# Redesigning a minibinder for Holliday junction resolvase

The target is Holliday junction resolvase: MHMTGVYERELRSVLAGERKGVVAITRSCTEVERARAMQVCQRPFLVVRAPGSGSEGTGDILALRGDMCMPIEVKSSKTDKIYLSGRTKDQYDALKTTGERCGLLPLYAFRLKGVRGDSWRVMKVPVEGLTGKLRVLSRSIPNVPLTRNGSPYLNWHDGMPLHRFLALISRSDGARAIEKSTNFGEISRRIQDTGSHSQTSSSSDYSLSVESPDSLDSA

The starting binder is: MSEKQELLLDILFDEMEPIASKPGISDEELDEELDELFENFKPLYRKNFGNDTSEFEEFRRMFLR

Predicted starting complex, target first:
């Protein structure tokens, strides 16, 4: 009967970094995909339910972290499409307006009923004026599509799987790395040191990279 | 994808943010600058992971048209 509340709680637990929640939405994923999605547990969101009476433009939930804020509208259906009209079109327009006014990336999270282990898809409301990390993230998240006459609708098959979305938003905390990282020699050394410590061969890295091209030898 | 490949891609992802923060940068200009960024990182990727760049190119396609 009140299935929307159950699905909303499922999504909230995932974004809040609860391991059981992430396991549940990754049952159909490879080990690598699950491990990337699980990184949300190290960089969780504060997830706030929007007030029912004042929720226009805020979505059903707000996902807050120090580096981003995303209003999220939660939908579920037995069918793979949801056409937005009347009040649901007004909700879409309000999300777009708020996102543009506030510099936020509004999202729809669509749960298709009857799909196990990978039932969620994420789509964005396209907004102007994003900068920084949100603009970068926005480029990789699919748009909510439009009908021929320009009305928005949700198509589950067009969305980004939730596990990929979690991996995307959990990439790098590397503002510190950016300040230093144009040194490709340092980057290469860090990569070689990651996960393997005893395999550093000073002669192979040092000599071979300098000496293998004959043109470098004779300067 | 290995842990080392993920580290390189995480660094690359972080390098996109200052570009996207440039005042007044258009989507076309952003495409151009991101394309240059990926071209600059491609030799580093090949040096560390070899000539099969299919995962690098898939990551690139997530952000470029």
């Amino acid at each position: 009967m009140h299935m929307t509340g159950v699905y909303e709680r499922e999504l909230r637990s995932v974004l809040a970094g609860e391991r059981k929640g992430v396991v549940a939405i990754t049952r159909s994923c490879t080990e690598v995909e699950r491990a990337r999605a699980m990184q949300v547990c190290q960089r969780p969101f504060l997830v706030v339910r929007a007030p029912g009476s004042g929720s226009e433009g805020t979505g059903d939930i707000l996902a807050l972290r120090g580096d981003m804020c995303m209003p999220i509208e939660v939908k579920s259906s037995k069918t793979d499409k949801i056409y937005l009209s009347g009040r649901t079109k007004d909700q879409y327009d309000a999300l777009k307006t708020t996102g543009e006014r506030c510099g936020l990336l509004p999202l729809y999270a669509f749960r298709l009923k009857g799909v196990r282990g990978d039932s969620w898809r994420v789509m964005k409301v396209p907004v102007e004026g994003l900068t920084g990390k949100l603009r970068v993230l926005s480029r990789s998240i699919p748009n909510v599509p439009l009908t021929r006459n320009g009305s928005p609708y949700l198509n589950w098959h067009d969305g980004m799987p939730l596990h990929r979305f979690l991996a995307l938003i959990s990439r790098s905390d590397g503002a510190r790395a950016i300040e230093k990282s144009t040194n490709f020699g340092e980057i290469s050394r860090r990569i070689q040191d990651t996960g393997s410590h005893s395999q550093t061969s000073s002669s192979s890295d040092y000599s071979l990279s300098v000496e293998s091209p004959d043109s470098l030898d004779s300067a | 994808m290995s842990e080392k490949q993920e580290l390189l891609l995480d660094i690359l992802f972080d390098e996109m943010e200052p570009i996207a923060s440039k005042p007044g940068i258009s989507d076309e200009e952003l495409d151009e600058e991101l394309d240059e960024l990926f071209e600059n990182f491609k030799p580093l990727y090949r040096k560390n992971f070899g000539n099969d760049t299919s995962e690098f190119e898939e990551f690139r396609r997530m952000f470029l048209r």

Nothing here has been tested at the bench, so all structures and effects on binding are a model's predictions.

1. The first mutant changes the binder's glutamate 6 to isoleucine and glutamate 17 to glutamine, both in helix 1. Predicted affinity decreases sharply. Ile6 touches target Val32 and Arg36 but cannot keep Glu6's salt bridges to target Arg36 and Arg171. Gln17 stays beside target Lys133 and loses Gly132. Removing negative charge from such basic surroundings is a plausible cause, though the two replacements cannot be judged separately.

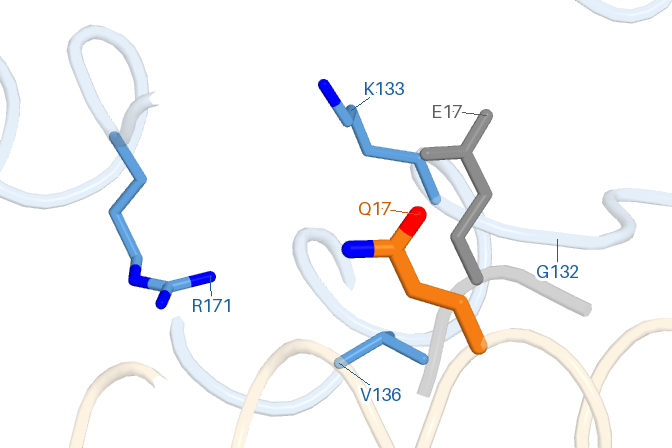
Glutamate 17 to glutamine near target Gly132, Lys133, Val136 and Arg171, with the old side chain gray, the new one orange and target residues blue. Each close-up shows one of several predicted models, with close polar atoms joined by dashes; some don't hold up in repeat predictions, and the text doesn't count them.

2. Leucine 30 to isoleucine in helix 2, with phenylalanine 63 to leucine in helix 3, is expected to reduce affinity greatly. Leu30 lies against target Arg135 and Arg139, whereas Ile30 reaches only Arg135. Leu63 keeps target Val136 but loses Ser140 and a backbone hydrogen bond to Arg139. Both replacements thus loosen contact with the same target helix.

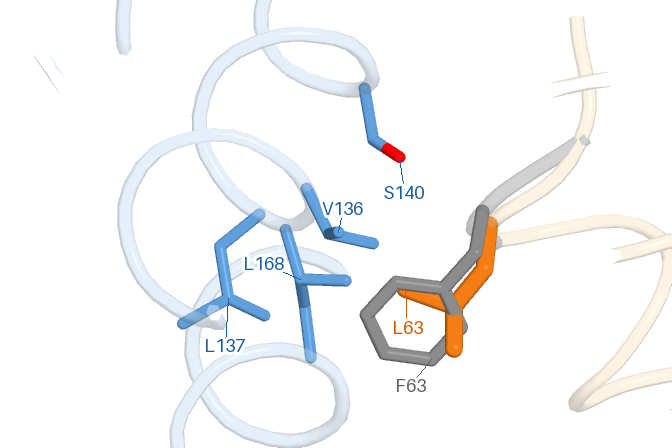
Phenylalanine 63 to leucine near target Val136, Leu137, Ser140 and Leu168, with the old binder overlaid on the new pose.

3. With phenylalanine 41 to methionine and leucine 44 to histidine, predicted affinity decreases. Both original helix 2 side chains rest against target Phe184. The mutant docks differently, with Met41 at target Ile191 and His44 at Ile187 and Arg190. The pair may have broken up a useful hydrophobic cluster around Phe184.

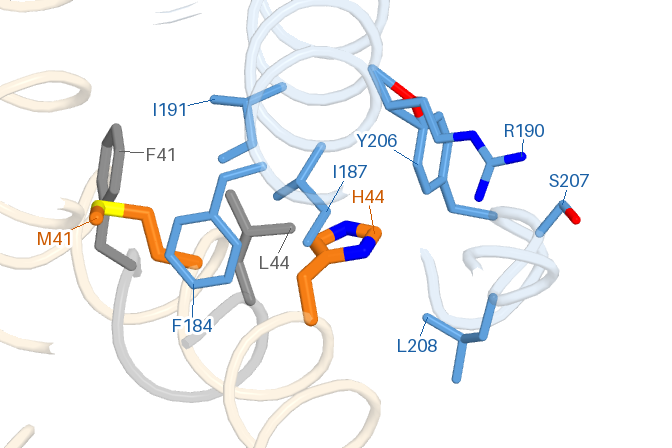
Leucine 44 to histidine and phenylalanine 41 to methionine, with target residues including Phe184, Ile187, Arg190 and Ile191.

4. Leucine 30 to valine, on its own, is expected to reduce affinity. Val30 keeps target Arg139 but loses Arg135, and the binder's Ala20 gives up its backbone hydrogen bond to target Gly132. Like isoleucine, valine meets only one of the arginines, suggesting that leucine's shape is better suited to spanning them.

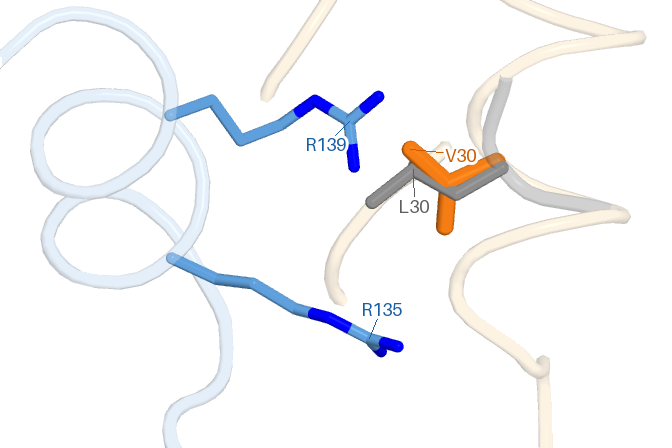
Leucine 30 to valine beside target Arg135 and Arg139, with the old binder superimposed on the new pose.

5. Changing glutamate 17 to tyrosine lowers predicted affinity. The ring keeps target Lys133, loses Gly132 and reaches Val136 and Arg176, yet the broader contact brings no benefit. As with glutamine, the missing negative charge near Lys133 may matter.

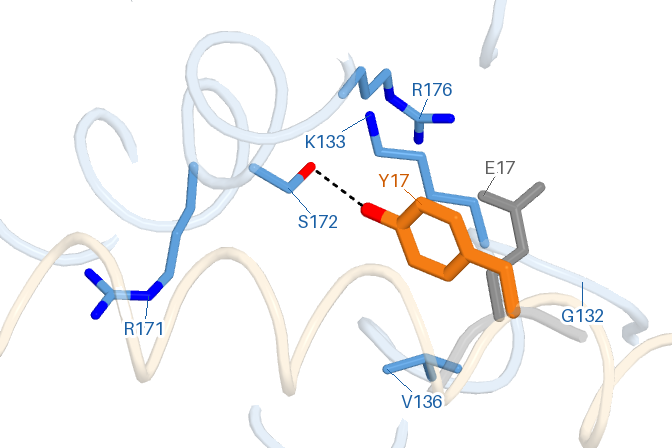
Glutamate 17 to tyrosine, with target residues including Gly132, Lys133, Val136 and Arg176.

6. This mutant combines glutamate 15 to alanine with phenylalanine 63 to methionine, and predicted affinity falls steeply. Ala15 cannot make Glu15's hydrogen bond to target Ser181. Met63 retains target Val136 and the backbone hydrogen bond to Arg139 but, like Leu63, misses Ser140. The start of helix 1 also loses contacts with target Ile191, Gln192 and Thr194. Either replacement could be responsible.

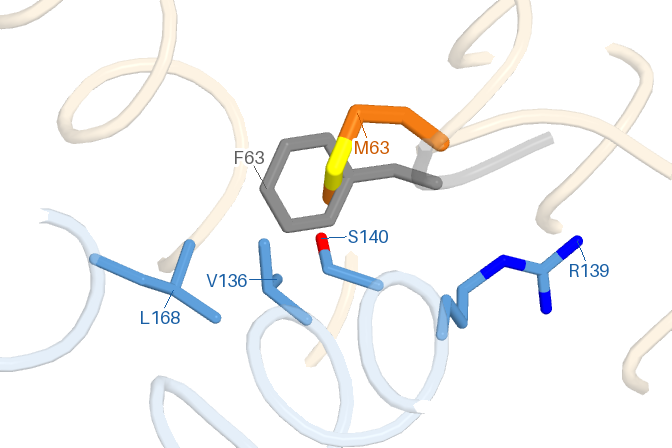
Phenylalanine 63 to methionine near target Val136, Arg139, Ser140 and Leu168.

7. Leucine 34 to phenylalanine leaves predicted affinity about the same. Either helix 2 side chain lies against target Arg139, which apparently accepts a ring here. The binder moves, gaining and losing contacts elsewhere with no net benefit, and the parent keeps its leucine.

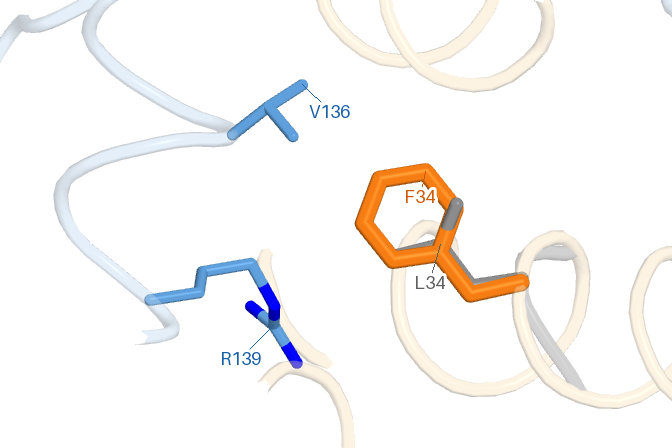
Leucine 34 to phenylalanine near target Val136 and Arg139, with the old binder overlaid on the new pose.

8. Methionine 62 to tryptophan, in helix 3, is expected to reduce affinity. Met62 rests on target Ser140, while Trp62 forms a backbone hydrogen bond to it and extends to Arg164 and Leu168. Meanwhile, the binder's Glu3 and Lys4 lose target Thr194 and Gln192, respectively. Accommodating the large ring may cost more elsewhere than it gains locally.

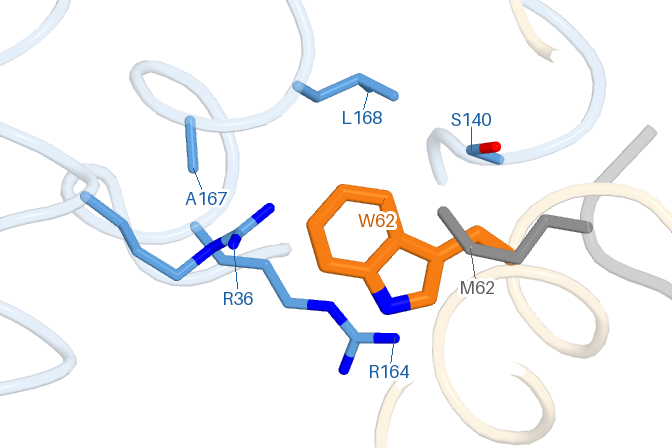
Methionine 62 to tryptophan, with target residues including Ser140, Arg164 and Leu168.

9. Methionine 16 to threonine, together with isoleucine 25 to glutamate, brings a large decrease in predicted affinity. In the parent, Met16 touches target Val136, and Ile25, in the loop after helix 1, hydrogen-bonds through its backbone to target Arg135. Both replacements swap a hydrophobic side chain for a polar one, but the model cannot place the mutant reliably, so its contacts offer no explanation.

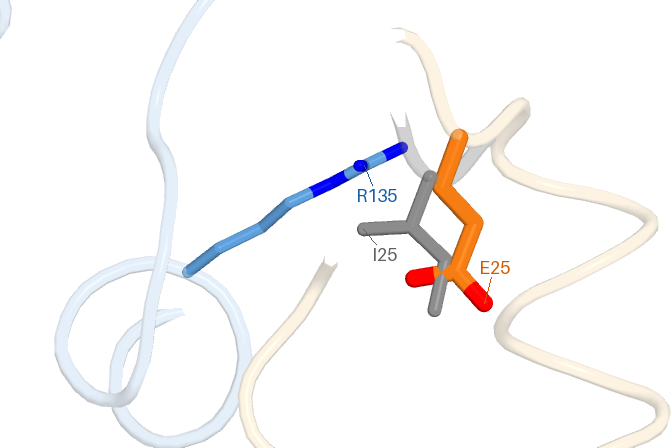
Isoleucine 25 to glutamate beside target Arg135.

10. Isoleucine 25 to leucine is expected to enhance affinity. The backbone hydrogen bond to target Arg135 persists, and the binder settles into a shifted position. The contacts do not explain the gain, although leucine's different branching might suit the loop better. This mutant becomes the parent.

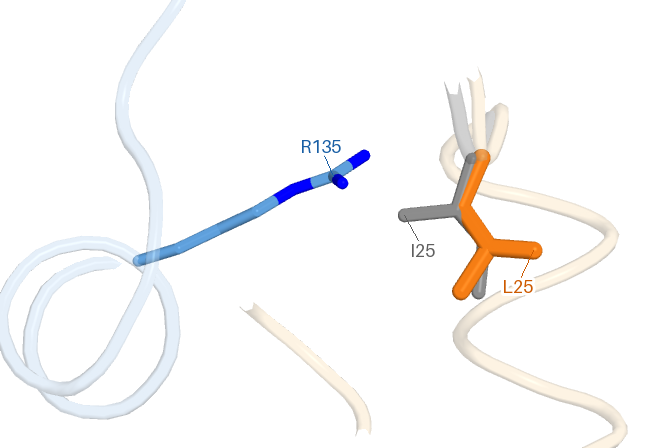
Isoleucine 25 to leucine beside target Arg135, with the old binder superimposed on the new pose.

11. Predicted affinity drops sharply with methionine 1 to valine and serine 26 to tryptophan. Both original residues sit in loops, with Met1 just brushing target Arg36 and Ser26 grazing target Arg135. The mutant has no dependable modelled placement, so the cause is unclear. Even positions with little target contact are not necessarily free to change.

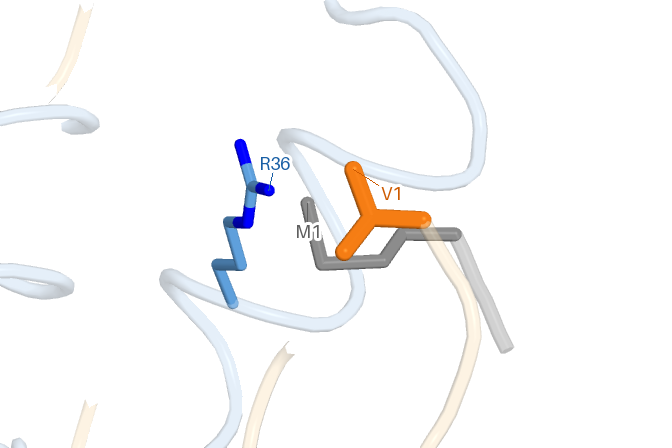
Methionine 1 to valine near target Arg36.

12. Glutamate 6 to arginine is expected to reduce affinity. The salt bridges to target Arg36 and Arg171 disappear, and Arg6 brings its own positive charge close to Arg36. Attraction probably turns into repulsion, which fits the earlier result with isoleucine and points to a preference for an acid here.

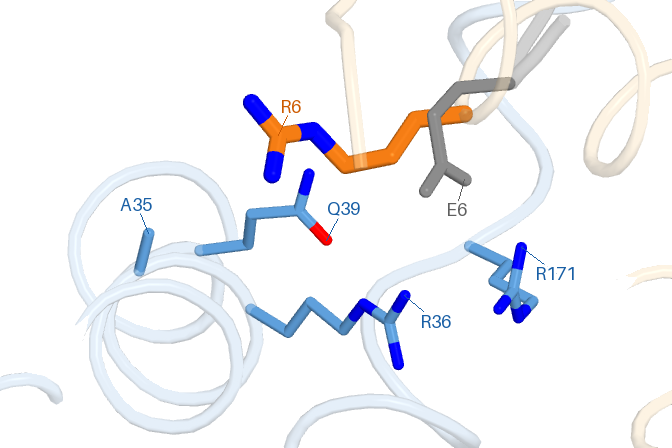
Glutamate 6 to arginine near target Ala35, Arg36, Gln39 and Arg171.

13. With aspartate 14 to valine in helix 1 and aspartate 31 to asparagine in helix 2, predicted affinity increases. The parent's Asp14 sits against target Asp173, while Val14 nestles against Ser172 and Ala175. Asn31 replaces a salt bridge to target Arg139 with a hydrogen bond, and the binder's Asp10 gains a salt bridge to target Arg36. Relieving an acid-to-acid contact could explain the gain, but neither replacement is tested alone. Both carry forward into the new parent.

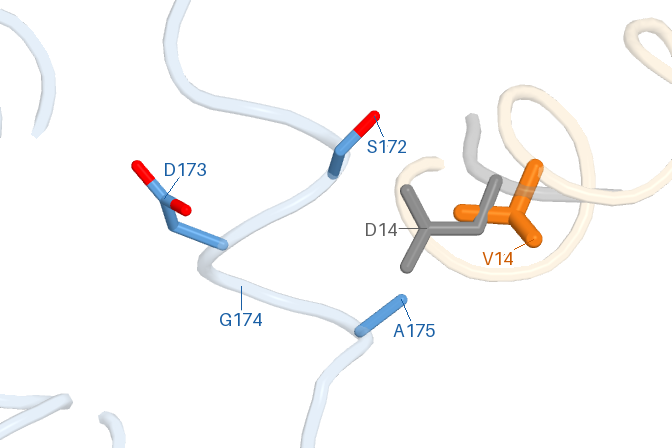
Aspartate 14 to valine near target Ser172, Asp173, Gly174 and Ala175.

14. Leucine 30 to aspartate, paired with methionine 62 to glutamine, is expected to reduce affinity substantially. Asp30 forms a salt bridge with target Arg135 but loses Arg139, while Gln62 remains against target Ser140. The binder's Ala20 also loses its hold on target Gly132. Gln62 may contribute, but the result again fits a preference for leucine across both arginines.

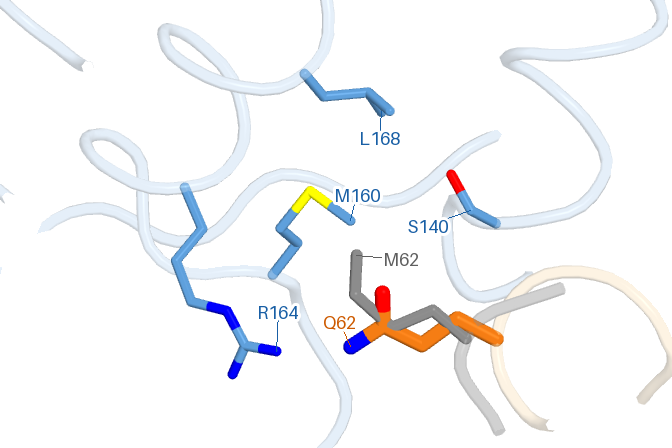
Methionine 62 to glutamine near target Ser140, Met160, Arg164 and Leu168.

15. Leucine 7 to glutamate makes no appreciable difference to predicted affinity. Leu7 contacts target Ile178, Ile191 and Thr194. In the repositioned mutant, Glu7 instead meets target Lys180 and hydrogen-bonds to Asn183. The polar contacts may offset the lost hydrophobic ones, and the parent is retained.

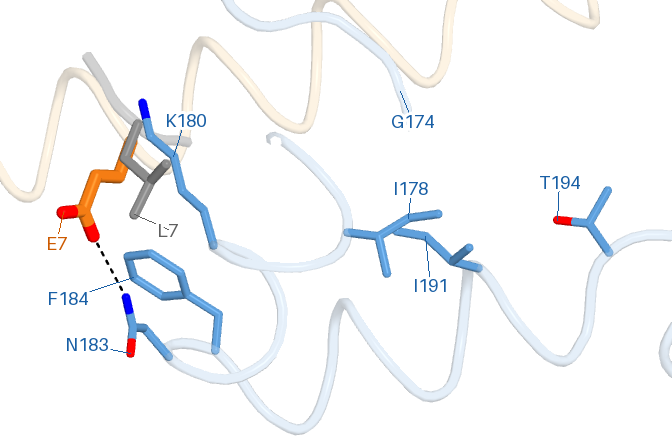
Leucine 7 to glutamate, with target residues including Ile178, Lys180, Asn183, Ile191 and Thr194.

16. Lysine 4 to glutamine plus isoleucine 11 to glutamate lowers predicted affinity. Gln4 gives up target Ile191, Gly195 and the hydrogen bond to Gln192's backbone, and only skims Phe184. Glu11 also meets target Phe184, leaving Ile178 and Ile187. The binder's Leu7 and Leu8 lose target Ile191 too, so the pair seems to unseat helix 1 from this hydrophobic surface.

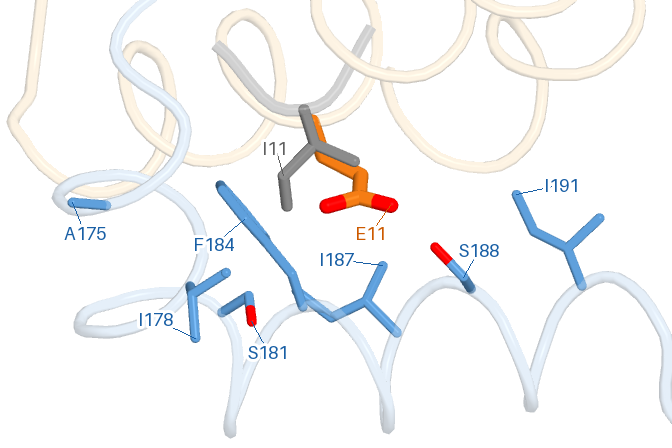
Lysine 4's partner replacement, isoleucine 11 to glutamate, with target residues including Ile178, Phe184, Ile187 and Ile191.

The best design is mutant 13, which carries isoleucine 25 to leucine, aspartate 14 to valine and aspartate 31 to asparagine. Its interface is modelled with confidence, and its predicted affinity exceeds that of the starting binder.

Its sequence is: MSEKQELLLDILFVEMEPIASKPGLSDEELNEELDELFENFKPLYRKNFGNDTSEFEEFRRMFLR

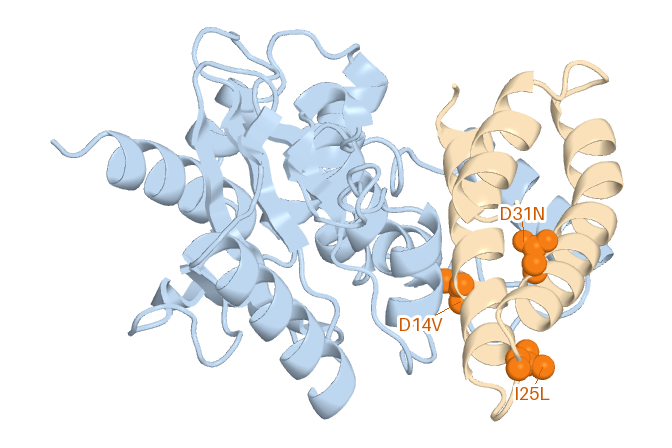
The final complex, with the target pale blue, the binder pale orange and the side chains that differ from the start as orange spheres.

The predictions favor a binder that offers acids to the target's basic residues: Glu6 and Asp10 for target Arg36 and Arg171, Glu17 beside target Lys133, and Asp27 for target Arg135. Acids are not needed everywhere, as the best design has Val14 near target Asp173 and neutral Asn31 at target Arg139.

Along the target helix running from Lys133 to Ser140, the models favor the binder's Leu30 spanning the arginines and Leu25 in the loop, with leucine or phenylalanine acceptable at 34. Phe13, Met16, Met62 and Phe63 complete that side of the interface. Across from it, the binder's Leu8, Ile11, Phe41 and Leu44 cover the hydrophobic surface of target Ile178, Phe184, Ile187 and Ile191, with Lys4 anchoring its edge and position 7 tolerating leucine or glutamate. Many of these preferences rest on paired replacements or on contacts alone, and remain tentative.

The clearest choices to avoid, according to the predictions, are arginine at binder position 6, valine at 30, tyrosine at 17 and tryptophan at 62. Extra bulk or a new salt bridge does not by itself raise predicted affinity, so each replacement is best judged by what happens across the whole interface.